# A nanobody against the helices of ribosomal protein bS20

The starting design was a nanobody lying against a helical face of bS20, a protein of the bacterial small ribosomal subunit. All structures and outcomes here came from prediction, with no affinity measured.

Target sequence: MANHKSALKRARQNEERRIRNRARKTRMKNVIRSLEEAIASNSRETALERLKMAVSVIDTTASRGVIHKNTASRKVARLSKRVNAL

Starting nanobody: EVQLVESGGGVVQPGRSLRLSCAASGLLIIAFSMHWVRQAPGKGLEWIGNIKSNGSTNYNPSLKSLVTISRDDSTNTLYLQMNSLRAEDTAIYYCARDGFLSGSGGNFDYWGKGTLVTVSS

Predicted starting complex, target first:
């Protein structure tokens, strides 16, 4: 009975963390989608600007532990290659 | 094929300024952390500084007042401005891409051939 309050506190903290991590992933997906729209429009100048934003968000998402550094590196490399080909 | 080509080296007198260039092809320098590193004769590699994708720079504290790193995104070219050159700044200067985002732990995975700077009276 003495640990009931601690278990409830940990459950709330775990749920709050899940919500924050989901929000961070959503932000990352949105900037990637915005970049992909510029690539699809064949707009190199817009794509370069959006690539800078996407790299910043992806890097921050990885530094917060929301995604693995290797996942972040792969995302950046693939996006950069697509923009370089415009 | 990825290439990094440094230029702008040569013989300069002490106290003068020099700007080195690193022309990149096969990669977009705006997507990566790009670095300048030098190697004096008979010495190990010395890190000078970097510029990150967002444009922020970090410098070796011992060189910070003497160097500035910049880039031109439209020409895909990295620059190193060096001021008040001294004999101890004689070295081969390299540009390099940081493998940081590859998860390798910060190994430089692409290097230029280097450009020699000789500071001599």
């Amino acid at each position: 009975m003495a640990n009931h309050k601690s278990a409830l506190k940990r459950a709330r903290q775990n749920e709050e963390r899940r919500i924050r991590n989901r929000a961070r992933k959503t932000r990352m997906k949105n900037v990637i989608r915005s970049l992909e729209e510029a690539i699809a429009s064949n707009s190199r100048e817009t794509a370069l600007e959006r690539l800078k934003m996407a790299v910043s968000v992806i890097d921050t998402t990885a530094s917060r532990g929301v995604i693995h550094k290797n996942t972040a590196s792969r995302k950046v490399a693939r996006l950069s290659k697509r923009v370089n080909a415009l | 094929e990825v290439q990094l080509v440094e230029s702008g080296g040569g013989v300069v007198q002490p106290g003068r300024s020099l700007r080195l260039s690193c022309a990149a092809s096969g990669l977009l320098i705006i997507a990566f952390s790009m670095h300048w590193v030098r190697q004096a004769p008979g010495k190990g590699l010395e890190w000078i500084g970097n510029i990150k994708s967002n444009g922020s720079t970090n410098y070796n504290p011992s060189l910070k007042s003497l160097v500035t790193i910049s880039r031109d995104d439209s020409t895909n070219t990295l620059y190193l401005q060096m001021n008040s050159l001294r004999a101890e700044d004689t070295a081969i200067y390299y540009c390099a891409r940081d493998g940081f985002l590859s998860g390798s732990g910060g190994n430089f995975d692409y290097w230029g051939k280097g450009t020699l700077v000789t500071v001599s009276s």

Numbering is sequential along each chain, without an antibody scheme. In the binder's CDR1, Leu28 rested against the target's Leu48, Val83 and Asn84, and Ile30 against its Leu48 and Lys52. Ser53 of CDR2 met target Val55, Leu101 of CDR3 lay over target Ser73 and Val76, and framework Asp73 made a salt bridge with target Lys52.

## CDR1 near target Leu48 and Asn84

The first candidate changed binder leucine 28 to glycine and came out behind in the prediction. The leucine had covered target Leu48, Val83 and Asn84, and without it the nanobody could not be placed reliably. Glycine probably left that largely nonpolar patch bare and loosened the loop.

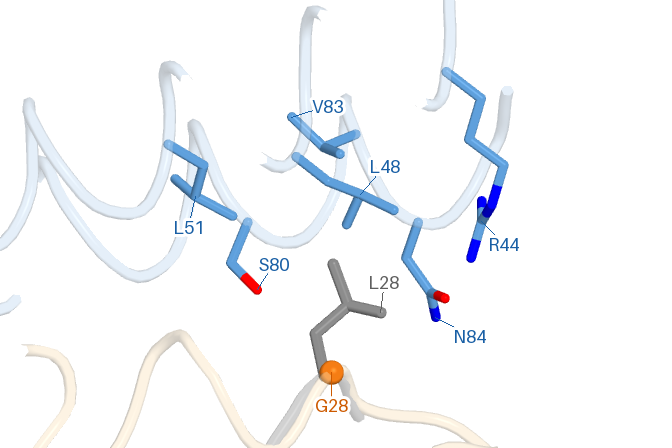
Leucine 28 to glycine, overlaid on the earlier pose, with the old side chain gray, the new residue orange, and target residues including Leu48, Val83 and Asn84 blue. Each close-up shows one of several predicted models, with close polar atoms joined by dashes; a bond that most other predictions lack is treated as absent in the text.

Swapping leucine 28 to tryptophan together with glycine 103 to tyrosine gave a poorer predicted binder. Binder Gly103 had made no steady contact, and the variant had no dependable pose. The indole may have been too large for the leucine's site, but the two swaps could not be separated.

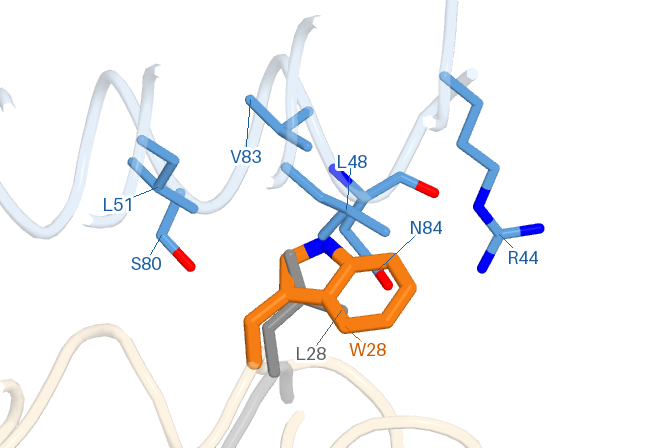
Leucine 28 to tryptophan, beside target Leu48, Val83 and Asn84.

With leucine 27 changed to phenylalanine, the candidate came out about level in the prediction and was not kept. Either side chain only grazed target Asn84, so the ring apparently had little to bury. Elsewhere, binder Ile30 picked up target Leu51, while binder Ser53 let go of target Val55.

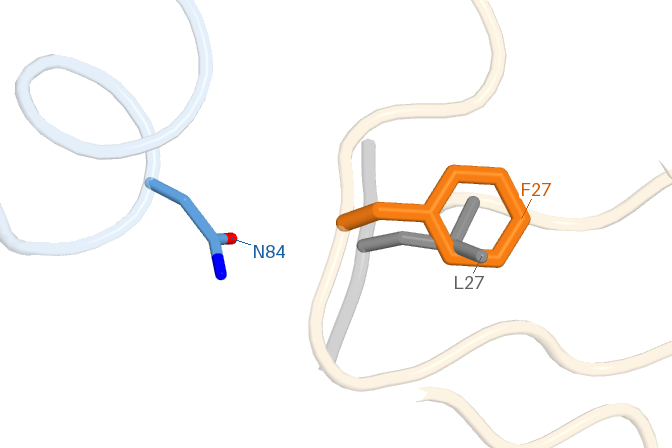
Leucine 27 to phenylalanine, with target Asn84.

## CDR3 and CDR1 across the helical face

Serine 102 to threonine left the prediction essentially unchanged, and the start remained the working design. Neither residue held a steady contact with the target, which probably left the extra methyl group nothing to do.

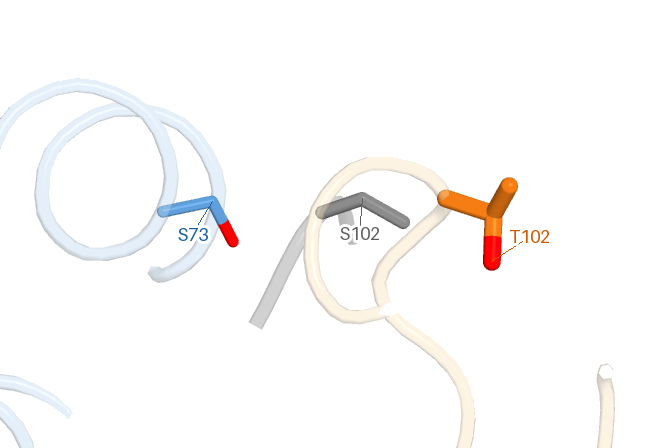
Serine 102 to threonine, with target Ser73.

A candidate combining alanine 31 to asparagine with leucine 101 to valine fell behind in the prediction. Binder Ala31 had brushed target Leu51, Val55, Val76 and Ser80, and binder Leu101 had covered target Ser73 and Val76; afterwards the placement was uncertain. A polar amide in mostly nonpolar surroundings, valine's shorter reach, or both could have been responsible.

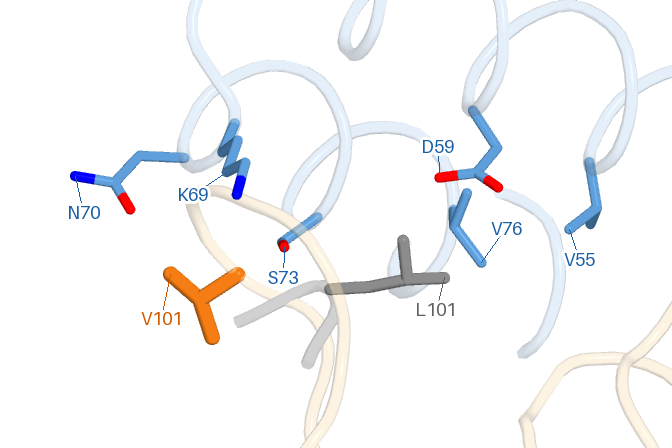
Leucine 101 to valine, superposed on the earlier pose, near target Ser73 and Val76.

Changing isoleucine 30 to tyrosine made a poorer predicted binder. The isoleucine had fitted against target Leu48 and Lys52, whereas the tyrosine variant found no convincing pose. Lysine's methylene stem is a good partner for an aliphatic side chain, and a long, rigid phenol may not have fitted the same space.

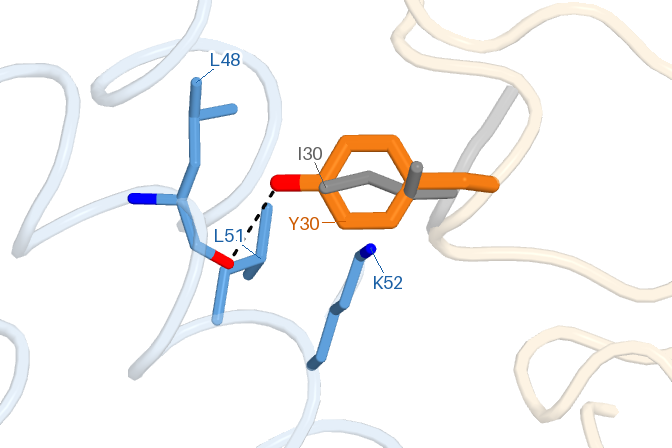
Isoleucine 30 to tyrosine, among target Leu48, Leu51 and Lys52.

Leucine 27 to lysine, paired with isoleucine 30 to phenylalanine, came out behind in the prediction. Binder Leu27 had only skimmed target Asn84, while Ile30 had been seated against the target, and the variant gave no trustworthy geometry. Crowding by a ring would agree with the tyrosine result, though added positive charge near this basic target may also have hurt.

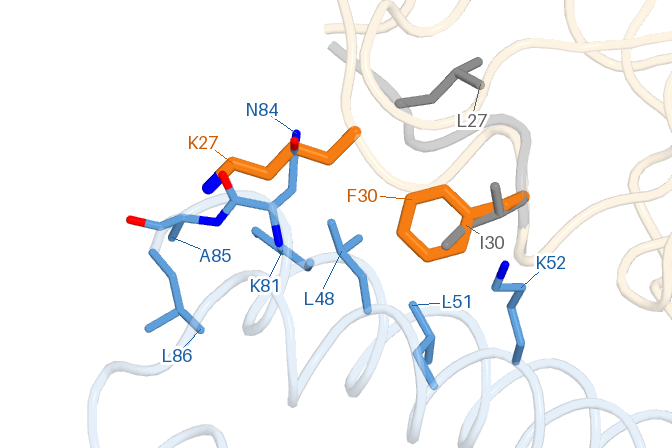
Isoleucine 30 to phenylalanine and leucine 27 to lysine, overlaid on the earlier pose, with target Leu48, Lys52, Lys81 and Asn84.

The swap of serine 102 to tyrosine produced a comparable predicted binder and was not carried forward. Unlike serine, the ring just reached target Asp59 and Lys69, and the backbone of binder Gly99 gained a hydrogen bond to target Ser73. These additions brought no clear benefit.

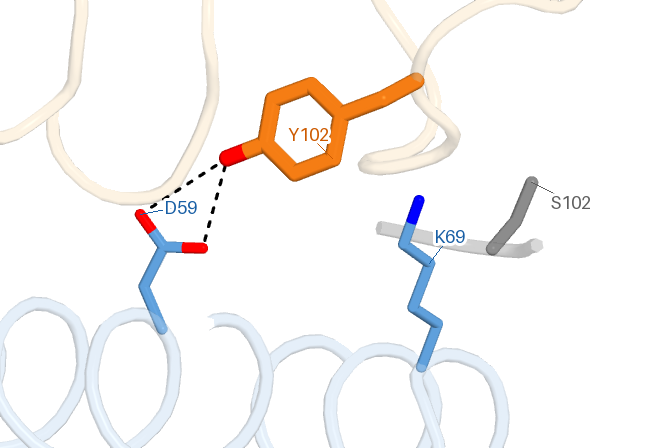
Serine 102 to tyrosine, with the old binder laid onto the new pose, near target Asp59 and Lys69.

When leucine 28 went to serine and leucine 101 to threonine, the candidate dropped behind in the prediction. The leucines had covered separate target patches, around Val83 and Val76, and no reliable pose remained. Small hydroxyl side chains presumably buried less nonpolar surface, although each swap's share was unknown.

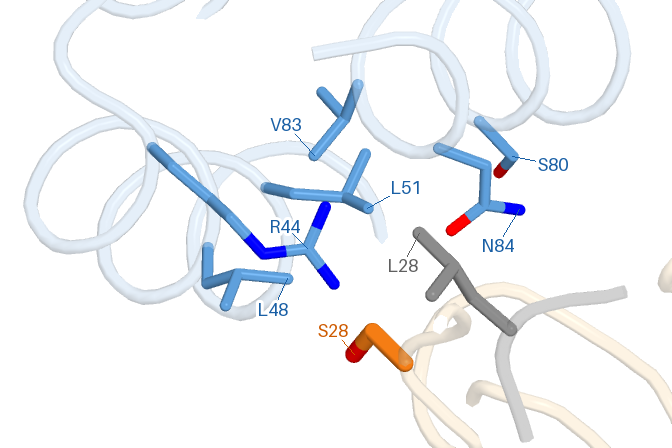
Leucine 28 to serine, with target Leu48, Val83 and Asn84.

## CDR3 beside target Lys69 to Val76

Phenylalanine 100 to tryptophan came out far ahead in the prediction and became the working design. Phenylalanine had made only glancing contact with target Lys69 and Ser73, whereas tryptophan lay against Lys69 and Asn70. The broader indole probably suited the lysine's stem and the neighbouring amide. The backbone hydrogen bond from binder Gly99 to target Ser73 also appeared, but it had accompanied Tyr102 without benefit, making the ring's packing the likelier cause.

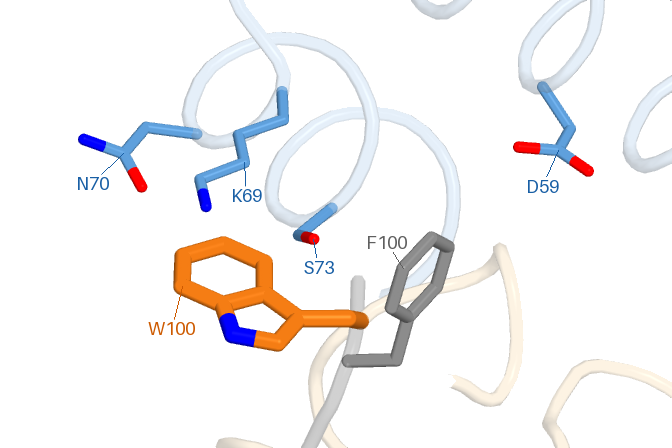
Phenylalanine 100 to tryptophan, with target Asp59, Lys69, Asn70 and Ser73.

On that background, glycine 99 to arginine gave a better predicted binder and was kept. Both residues made the same backbone hydrogen bond to target Ser73, so the contacts did not explain the gain. Replacing glycine may have steadied the loop.

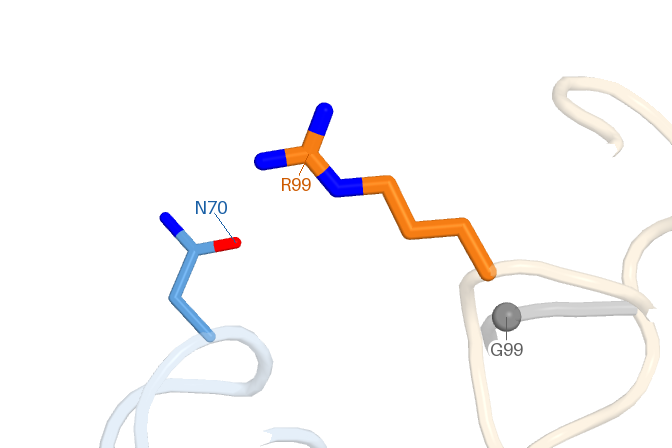
Glycine 99 to arginine, with target Asn70.

The next candidate carried leucine 27 to phenylalanine and leucine 101 to asparagine, and it was a far poorer predicted binder. In the working design, Leu101 spanned target Asp59, Ala72, Ser73 and Val76; asparagine held only Val76. Binder Phe27 merely grazed target Ser80 and Asn84. Binder Leu28 gained a backbone hydrogen bond to target Ser80, and binder Ser53 lost target Val55. Since Phe27 alone had been neutral earlier, lost packing at position 101 was the more plausible cause.

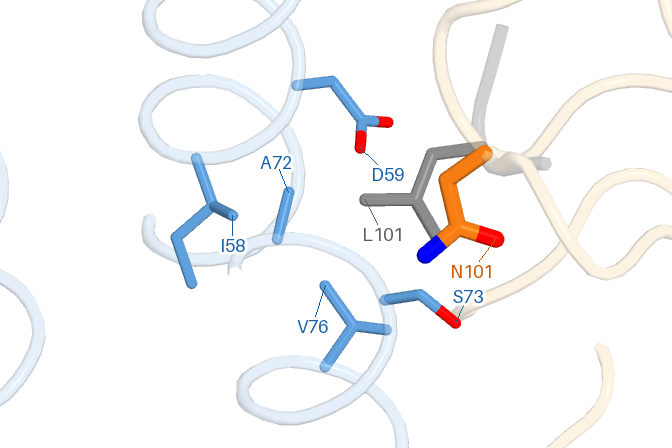
Leucine 101 to asparagine, among target Asp59, Ala72, Ser73 and Val76.

## The surface around target Leu51 and Asp59

Alanine 31 to phenylalanine came out far behind in the prediction. The alanine's methyl had sat just within reach of target Leu51, Val55, Val76 and Ser80, and with the ring no credible pose emerged. Those light contacts probably marked a tight space between helices.

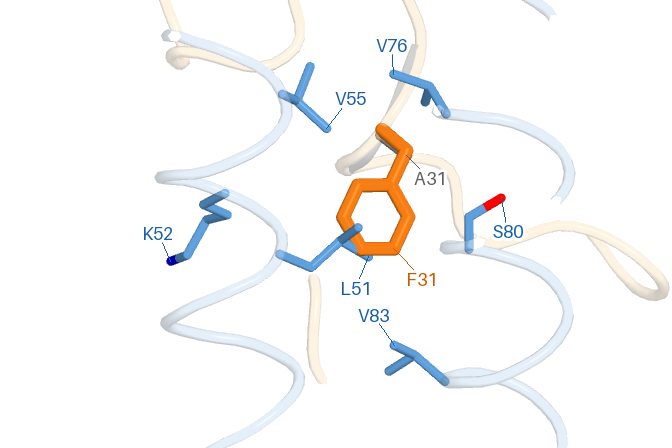
Alanine 31 to phenylalanine, superposed on the earlier pose, among target Leu51, Val55, Val76 and Ser80.

Swapping isoleucine 30 to leucine along with the binder's lysine 52 to histidine yielded a better predicted binder, and both entered the working design. Leu30 kept the contact with target Lys52 and exchanged target Leu48 for Leu51. Binder His52 formed a hydrogen bond to target Asp59, which the lysine had scarcely touched, while binder Ser53 lost target Val55. Either the shifted packing or the new bond could have supplied the gain, as neither swap was tried alone.

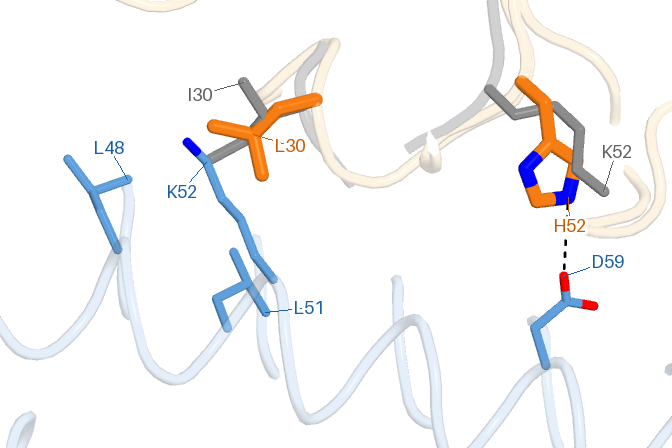
Isoleucine 30 to leucine and binder lysine 52 to histidine, with target Leu48, Leu51, Lys52 and Asp59.

With leucine 101 changed to tyrosine, the candidate was a much poorer predicted binder. The ring retained target Asp59 and Ala72 and reached Ala62 and Lys69, but gave up Ser73 and Val76. Binder Leu28 also regained target Leu48. The new contacts apparently could not make up for leaving the leucine's seat over Val76.

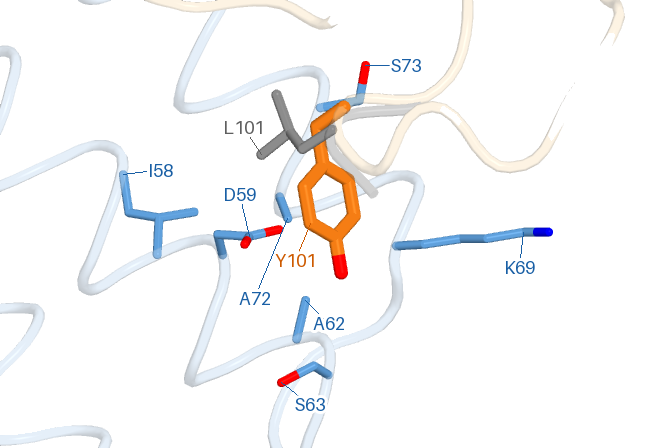
Leucine 101 to tyrosine, with target Asp59, Ala62, Lys69 and Ala72.

Alanine 31 to lysine, together with leucine 101 to phenylalanine, landed far behind in the prediction. The pose became too uncertain to show what replaced the alanine's light contacts or the leucine's packing around target Val76. Both swaps added bulk where larger residues had already fared badly, so either could have caused crowding.

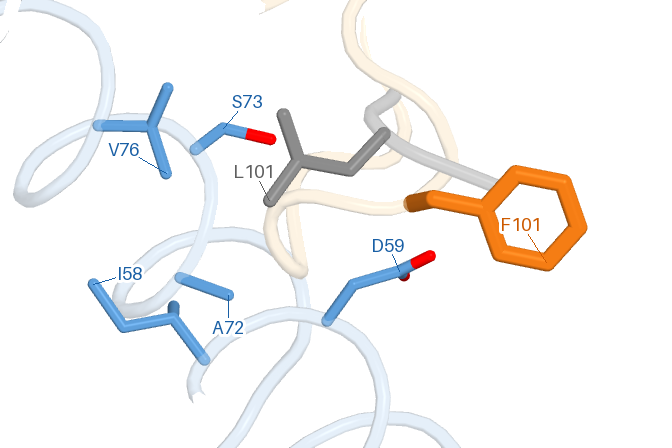
Leucine 101 to phenylalanine, overlaid on the earlier pose, near target Asp59, Ala72, Ser73 and Val76.

## The interface as a whole

The best design of the series carried Leu30, His52, Arg99 and Trp100. It came out far ahead of the start in the prediction, with a confidently modelled interface.

Final nanobody: EVQLVESGGGVVQPGRSLRLSCAASGLLILAFSMHWVRQAPGKGLEWIGNIHSNGSTNYNPSLKSLVTISRDDSTNTLYLQMNSLRAEDTAIYYCARDRWLSGSGGNFDYWGKGTLVTVSS

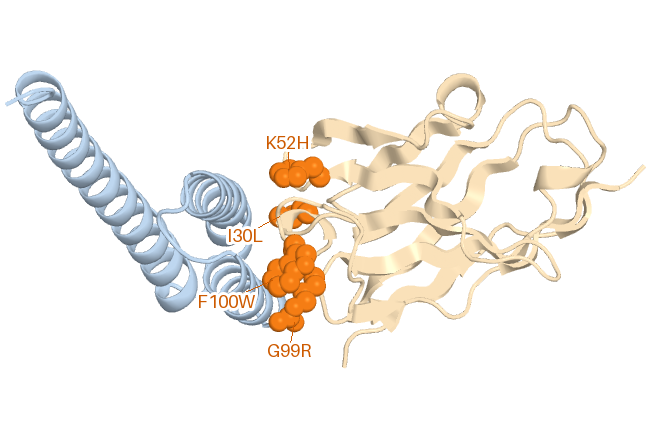
The whole final complex, with the target pale blue, the binder pale orange and the side chains that differ from the start as orange spheres.

In CDR1, the predictions favored medium aliphatic side chains: Leu28 on target Val83 and Asn84, and Leu30 on target Leu51 and Lys52. Beside them, binder Ala31 stayed small, and the unvaried Phe32 covered target Val76, Ala77 and Ser80. In CDR3, they favored a broad aromatic, Trp100, against target Lys69 and Asn70, and leucine at 101 across target Asp59, Ala72, Ser73 and Val76.

The favored design's polar links ran from binder His52 to target Asp59, from binder Asp73 to target Lys52, and from the backbone of binder Arg99 to target Ser73. Single swaps at binder positions 27 and 102 mattered little. The predictions argued against removing the side chain at 28, putting rings at 30, 31 or 101 and, on the evidence of paired swaps only, making 101 shorter or more polar.